# Mutating a nanobody against a SnoaL-like protein

The target is a SnoaL-like domain-containing protein, or possibly one domain of it.

Target sequence: MAEHPHAQLVRKGYEAFARGDMETLRGLMTSDCTQHVPGNHPLSGDYKGQDAIIGMYGRLAEETQGTMRAELMSLMVDGRGHVVAMHRFTADRNGKHLDENGCIVFRIVGDKATDLDECVEDIDRANEFWS

Starting nanobody, numbered sequentially along the chain: QVQLVESGGGLVQAGGSLRLSCAASGSSVSDFNMGWYRQAPGKQREVVATSRIGKPPNYADSVKGRFTISRDNDKNTVDLQMNNLKPEDTADYYCRAAKKTDDFGWDEYWGQGTQVTVSS

Structure prediction before any mutation:
Amino acid sequence: MAEHPHAQLVRKGYEAFARGDMETLRGLMTSDCTQHVPGNHPLSGDYKGQDAIIGMYGRLAEETQGTMRAELMSLMVDGRGHVVAMHRFTADRNGKHLDENGCIVFRIVGDKATDLDECVEDIDRANEFWS
Amino acid sequence: QVQLVESGGGLVQAGGSLRLSCAASGSSVSDFNMGWYRQAPGKQREVVATSRIGKPPNYADSVKGRFTISRDNDKNTVDLQMNNLKPEDTADYYCRAAKKTDDFGWDEYWGQGTQVTVSS
């Protein structure tokens, strides 16, 4: 009643990500789901399939030594299968601290995500942090 | 269950040196990624130095060249040698231990902190 089903799916994903619940995350994606990570750094690029995406999340956790947090700020829907999730990402890596706004544009088909396109507030800052 | 106790804080004049020590009990420091953090009044806690298992140490830009993190596995300690101290280094200093538990999971432990005051 209050929140659109597509937004509910994305919120569940953010909650699962926050607690490291990989099984729940897999259940929210199609088998061929793709996530794009913006920038020009070792973690940037396209991750095709659930295993590649979950592997990348594990690498994010490893590189940041368990300090990364993605705080969901708001969800916007078009009712046609797009969800824009705005979040704040914080993490420590190699003596540096990242604290920036970002978003993911989700494509939902049925009850699963098929595409995650990430945007960041400052690509140069992201490139420096992840280098 | 790991416990961390920091020591070595105090009052020092600018340009001076201090050595902080983080003593661990319950597990060996060799099993953890270790780090030193600080929090000045009214500011967020910030990373100062990190010592990842099998990697060279890393430092925040504000302390690079002045601070050195080191491990002593025999004493089960992680130290922070702080040289050429500046008033901006005034903060509570905290030791962190972090250990990967699975592909996505991490345990982390914090000490209670030790106060460093650098006077002009």

All structures and binding effects here are computed, so treat them as reasonable guesses, not measurements.

## Round 1

Carrying p.Asn33Thr/p.Ala98Arg, the binder is predicted to be much weaker than the parent sequence, the best design so far. Its Asn33, in CDR1, hydrogen-bonds to target Gln65, which its Ala98, in CDR3, grazes. The variant has no reliable pose. Arginine may crowd this spot, but either mutation could be responsible.

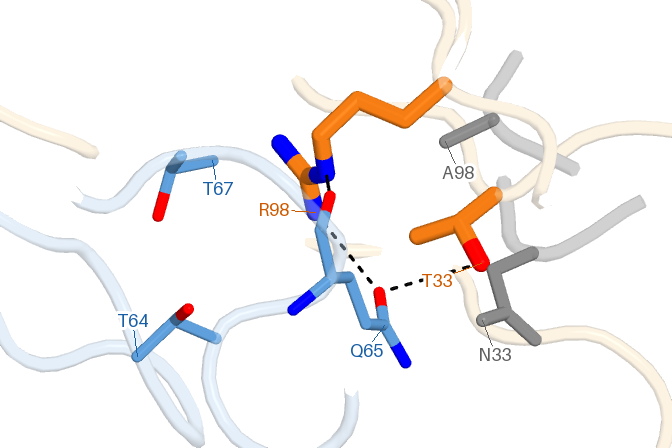
Mutations p.Asn33Thr/p.Ala98Arg near target Thr64, Gln65 and Thr67, with old side chains gray, new ones orange and target residues blue. Only one of the repeated predictions is pictured each time, with dashes for its possible hydrogen bonds; the description keeps to bonds found in a majority of the models.

## Round 2

Here is the prediction for p.Arg52Asp/p.Phe104Ser: binding is sharply down. The binder's CDR2 Arg52 forms a salt bridge with target Glu62, and its CDR3 Phe104 rests against target Met22, Tyr57 and Gly58. Reversing the charge and removing the ring could both hurt, and no convincing complex emerges.

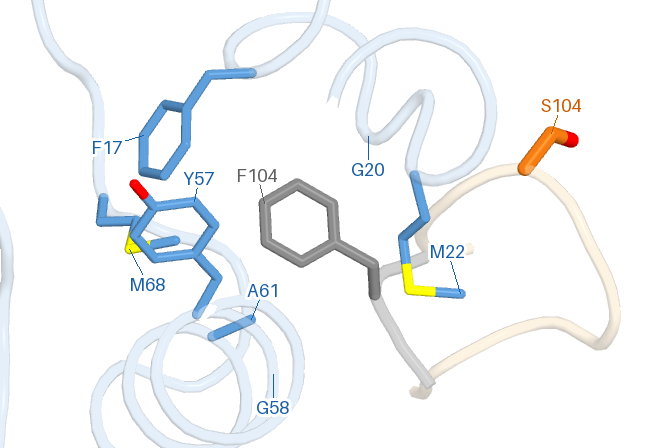
Mutation p.Phe104Ser, overlaid on the parent's pose, near target Met22, Tyr57 and Gly58.

## Round 3

The mutation p.Phe104Thr is worth a look, because it impairs predicted binding. Threonine keeps the same main neighbours and hydrogen-bonds to the backbone of target Gly20, while binder Asn33 loses its hydrogen bond. A small polar group probably fills this greasy patch less well than a ring.

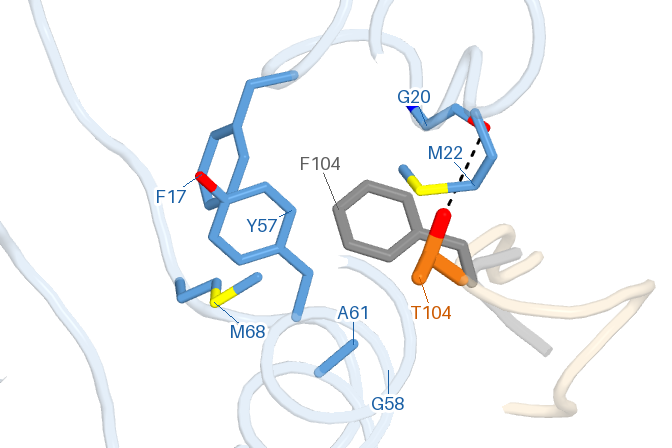
Mutation p.Phe104Thr near target Gly20, Met22, Tyr57 and Gly58.

## Round 4

Built from the parent sequence, the p.Trp106Gly variant is expected to be by far the weaker binder. The CDR3 tryptophan lies across target Ala61, Glu62, Gln65 and Gly66, where a helix gives way to a loop. Glycine has no side chain to cover that surface, which may be why its pose is uncertain.

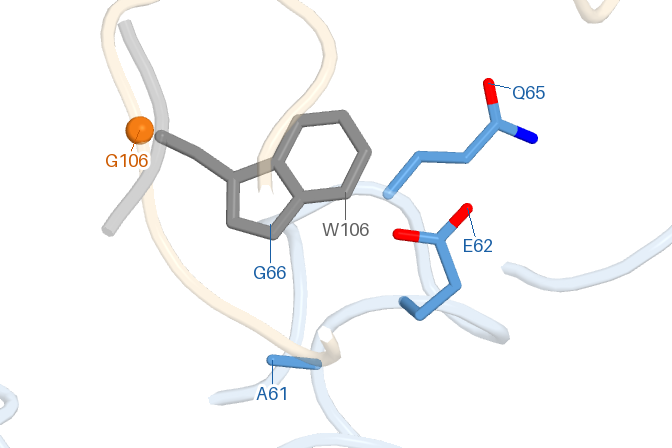
Mutation p.Trp106Gly, overlaid on the parent's pose, near target Ala61, Glu62, Gln65 and Gly66.

## Round 5

Carrying p.Pro56Ser, the binder is predicted to be about as strong as the parent sequence. Neither residue at this CDR2 position makes lasting contact with the target, and proline stays.

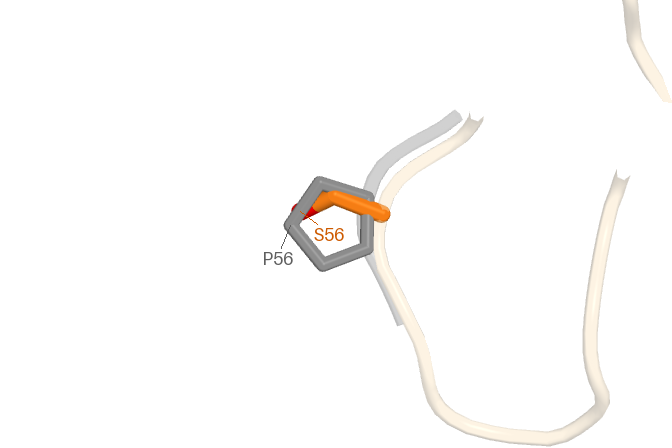
Mutation p.Pro56Ser, with no target residue close enough to show.

## Round 6

For p.Arg96Trp, computed binding is far down. The binder's Arg96, in CDR3, hydrogen-bonds to the backbone of target Gln65. A rigid tryptophan probably cannot copy arginine's flexible reach, and the variant finds no dependable placement.

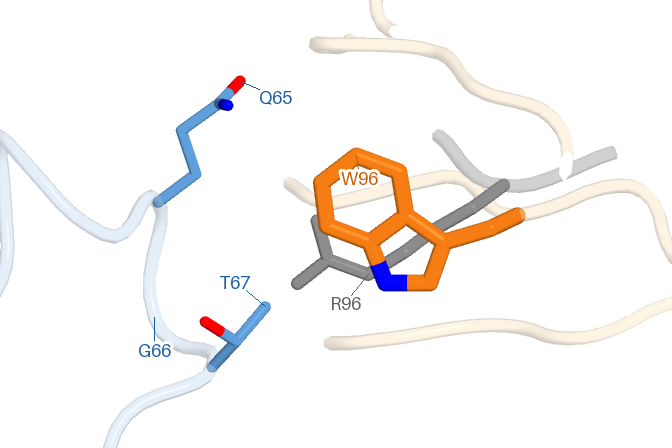
Mutation p.Arg96Trp near target Gln65, Gly66 and Thr67.

## Round 7

The mutation p.Trp106His weakens predicted binding. Histidine still meets target Ala61, Gln65 and Gly66, and hydrogen-bonds to the Gly66 backbone, but leaves Glu62. Binder Asp103 and Phe104 also gain contact with target Gly20 and Leu25, respectively. These additions apparently cannot compensate for a smaller, more polar ring.

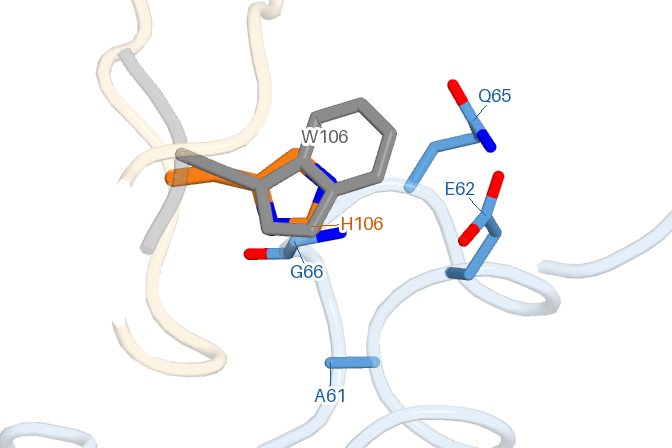
Mutation p.Trp106His near target Ala61, Glu62, Gln65 and Gly66.

## Round 8

The p.Tyr59Phe/p.Phe104Asn variant is modelled as a much weaker binder than the parent sequence. CDR2 position 59 only brushes target Asn94 and Gly95 with either ring. Binder Asn104 keeps target Met22 but loses Tyr57 and Gly58, making it the likelier, though unproven, cause.

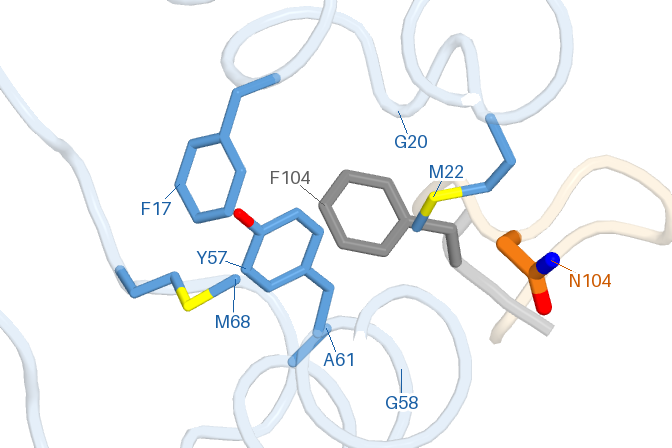
Mutation p.Phe104Asn near target Met22, Tyr57 and Gly58.

## Round 9

Carrying p.Arg52Ala/p.Asn58Arg, the binder has roughly unchanged predicted strength. Its Ala52 gives up the salt bridge to target Glu62, and its Asn33 loses the hydrogen bond to target Gln65. In CDR2, Arg58 meets target Asn94 as asparagine does. The bridge looks dispensable, unless Arg58 compensates. The parent sequence stays.

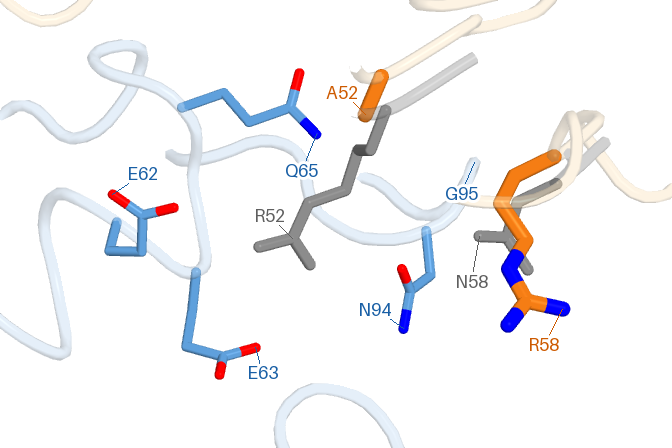
Mutations p.Arg52Ala/p.Asn58Arg near target Glu62, Gln65 and Asn94.

## Round 10

Here is the prediction for p.Asp103Tyr/p.Phe104Leu: binding is flat. Where the CDR3 aspartate only skims target Gly58, tyrosine lies against Met22, Ile54, Gly55 and Gly58 and hydrogen-bonds to the Gly55 backbone. Binder Leu104 stays hydrophobic, meeting target Gly20, Met22 and Tyr57. Gains and losses may cancel, and neither mutation is kept.

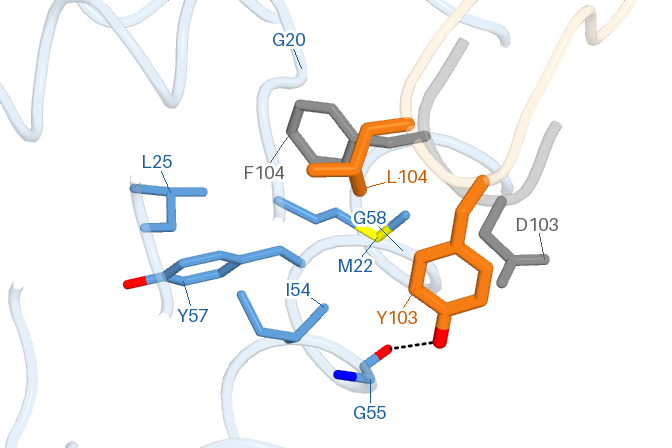
Mutations p.Asp103Tyr/p.Phe104Leu near target Gly20, Met22, Ile54, Gly55, Tyr57 and Gly58.

## Round 11

The pair p.Asn33Tyr/p.Asp103Glu hardly moves predicted binding. Binder Tyr33 leans on target Gln65 without the hydrogen bond, binder Arg52 slips off Gln65, and binder Glu103 remains marginal. The Asn33 hydrogen bond seems optional, and the parent sequence stands.

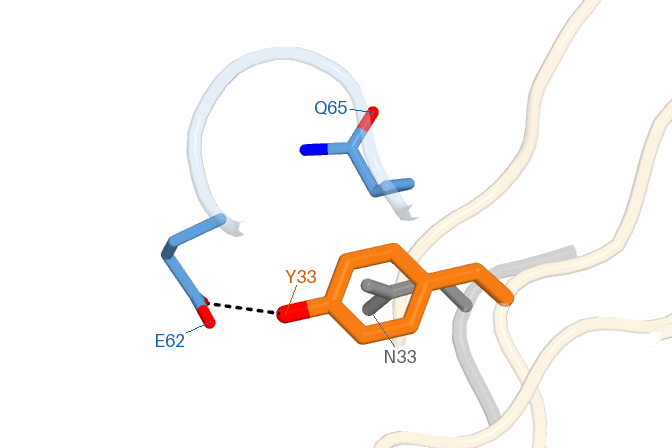
Mutation p.Asn33Tyr near target Glu62 and Gln65.

## Round 12

Built from the parent sequence, the p.Asp102Arg variant is expected to be the stronger binder, and it becomes the new parent. The CDR3 aspartate has no stable contact, and arginine only grazes target Gly20, so the benefit is probably indirect.

Binder Phe104 now makes a backbone-to-backbone hydrogen bond with target Gly20 and nestles among Phe17, Met22, Leu25, Tyr57, Gly58, Ala61 and Met68. Binder Asp103 hydrogen-bonds to the target's Met22 backbone, though it also approaches the like-charged Asp21. Binder Asn33 largely releases target Gln65. Swapping a negative charge for a positive one may help the loop settle beside this acidic stretch.

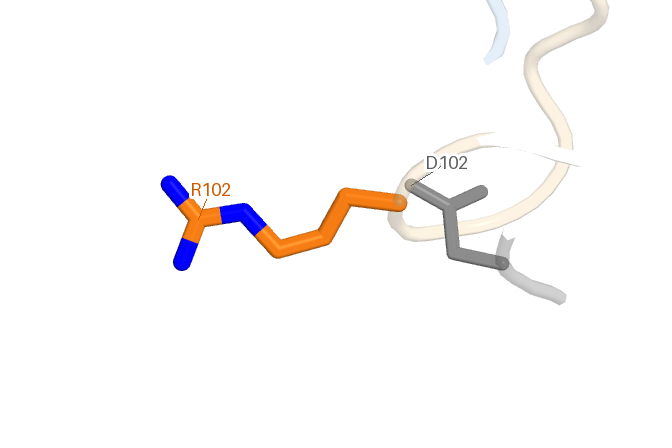
Mutation p.Asp102Arg, with no target residue close enough to show.

## Round 13

Carrying p.Arg96Lys/p.Phe104Leu, the binder is predicted to be far weaker than the new parent, with no trustworthy pose. Lysine keeps the charge but may miss the target's Gln65 backbone, and leucine may underfill the pocket that phenylalanine now occupies. Leucine is tolerated alongside Tyr103 in round 10, which casts some suspicion on lysine, but the parent differs too.

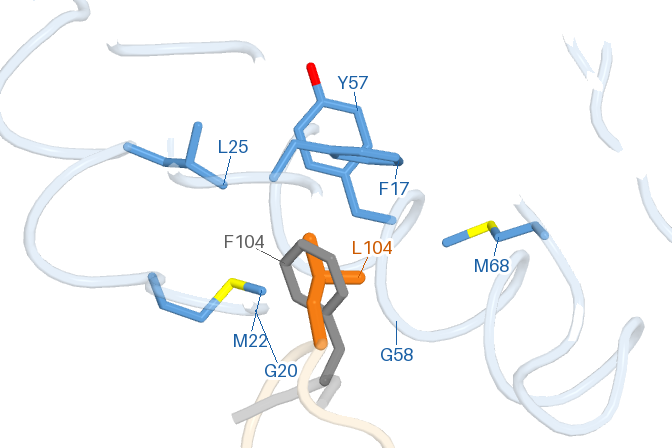
Mutation p.Phe104Leu near target Phe17, Met22, Leu25, Tyr57 and Met68.

## Round 14

For p.Thr101Ser/p.Trp106Tyr, computed binding is up, and both mutations join the parent sequence. CDR3 position 101 has no steady contact before or after. Binder Tyr106 covers target Ala61, Gln65 and Gly66 but leaves Glu62, which also loses its salt bridge to binder Lys100.

Histidine leaves Glu62 too, so that loss does not separate the outcomes. Tyrosine's larger ring may suit the surface better than histidine's, but the contacts do not explain the gain, and serine may contribute.

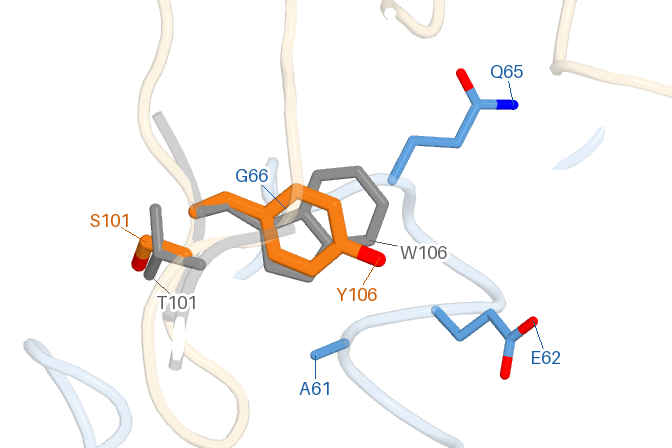
Mutations p.Thr101Ser/p.Trp106Tyr with target Ala61, Glu62, Gln65 and Gly66.

## Round 15

The pair p.Asn33Val/p.Phe104Trp greatly impairs predicted binding. Binder Val33 sits closer against target Gln65, and binder Tyr37 gains a hydrogen bond to target Asp92. Binder Trp104 reaches target Ile54 and hydrogen-bonds to the Phe17 backbone, but loses Gly58, Met68 and the backbone bond to Gly20. The ring may be too large to seat well, although valine could share the blame.

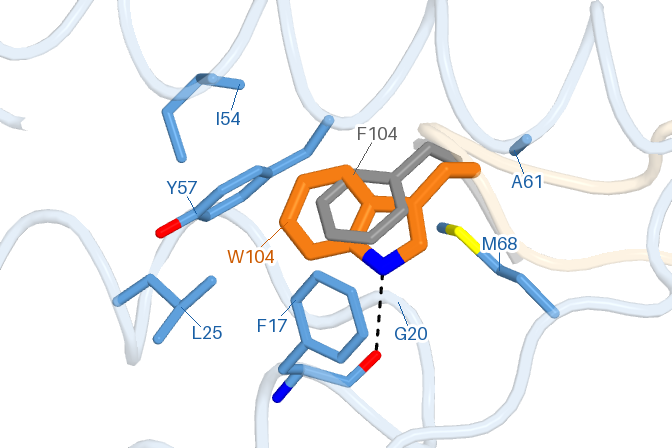
Mutation p.Phe104Trp near target Phe17, Gly20, Ile54, Tyr57 and Met68.

## Round 16

The p.Tyr59Thr/p.Glu108Trp variant is modelled as much the weaker binder, and its pose is unresolved. Tryptophan cannot make the salt bridge that CDR3 Glu108 forms with target Arg69. That is a plausible cause, but binder Tyr59, though peripheral, might support its own loop.

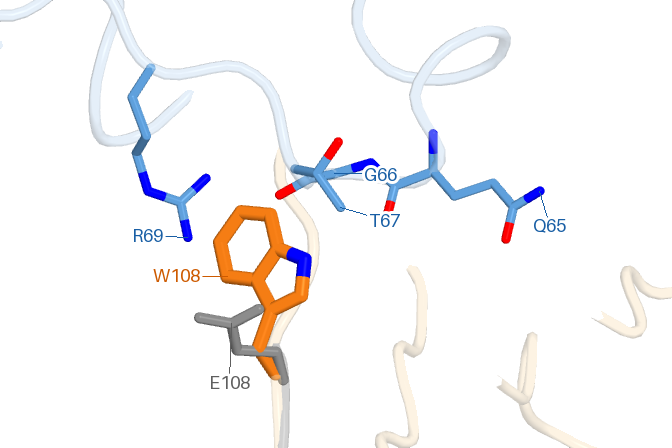
Mutation p.Glu108Trp, overlaid on the parent's pose, near target Gln65, Thr67 and Arg69.

## Round 17

Carrying p.Asn58Thr/p.Asp103Gly, the binder is predicted to be stronger than the parent sequence, and both mutations are kept. Its Thr58 preserves the contact with target Asn94. Its Gly103 gives up the hydrogen bond and packing with target Met22, but removes the negative charge near target Asp21. Relieved repulsion or a more flexible loop could explain the gain, though neither mutation is tested alone.

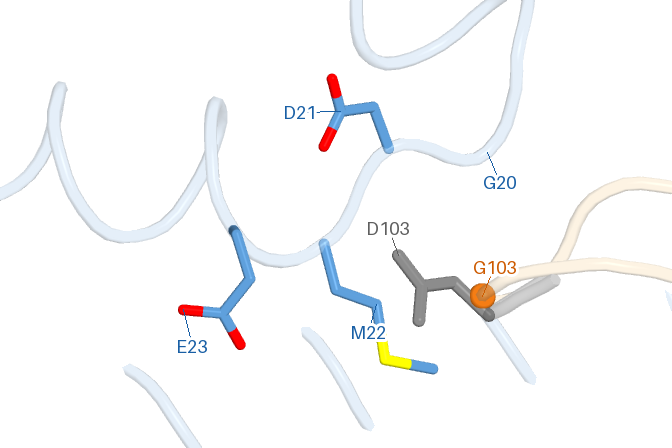
Mutation p.Asp103Gly near target Gly20, Asp21, Met22 and Glu23.

## What this target wants

The best design carries p.Asn58Thr/p.Thr101Ser/p.Asp102Arg/p.Asp103Gly/p.Trp106Tyr. It is predicted to bind far better than the starting nanobody, with a confidently modelled interface.

Final sequence: QVQLVESGGGLVQAGGSLRLSCAASGSSVSDFNMGWYRQAPGKQREVVATSRIGKPPTYADSVKGRFTISRDNDKNTVDLQMNNLKPEDTADYYCRAAKKSRGFGYDEYWGQGTQVTVSS

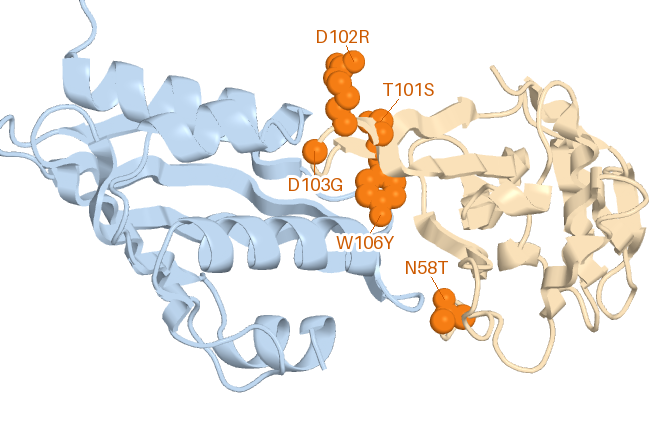
The final complex, with the target pale blue, the binder pale orange and side chains that differ from the start as orange spheres.

The predictions favor an interface led by the binder's CDR3. Position 104 suits phenylalanine, filling the hydrophobic pocket around target Phe17, Met22, Leu25, Tyr57 and Met68, with its backbone bonded to Gly20. Position 106 suits a large aromatic ring, tyrosine or tryptophan, over target Ala61, Gln65 and Gly66. Binder Arg96 is worth keeping for its bond to the target's Gln65 backbone, and binder Glu108 for its salt bridge with target Arg69.

Supporting contacts come from binder Arg52 on target Gln65 and the Glu62 backbone, and binder Thr58 on target Asn94. In the binder's framework, Val47 meets target Asp92 and Gly95, and Asp61 pairs with target Lys96.

The predictions disfavor small polar residues at binder position 104, glycine or histidine at 106, and tryptophan at 96. They also lean toward arginine at 102 and glycine at 103 over aspartates, probably because the target's Asp21 lies nearby. Extra hydrogen bonds do not rescue variants that appear to fit the hydrophobic surfaces less well.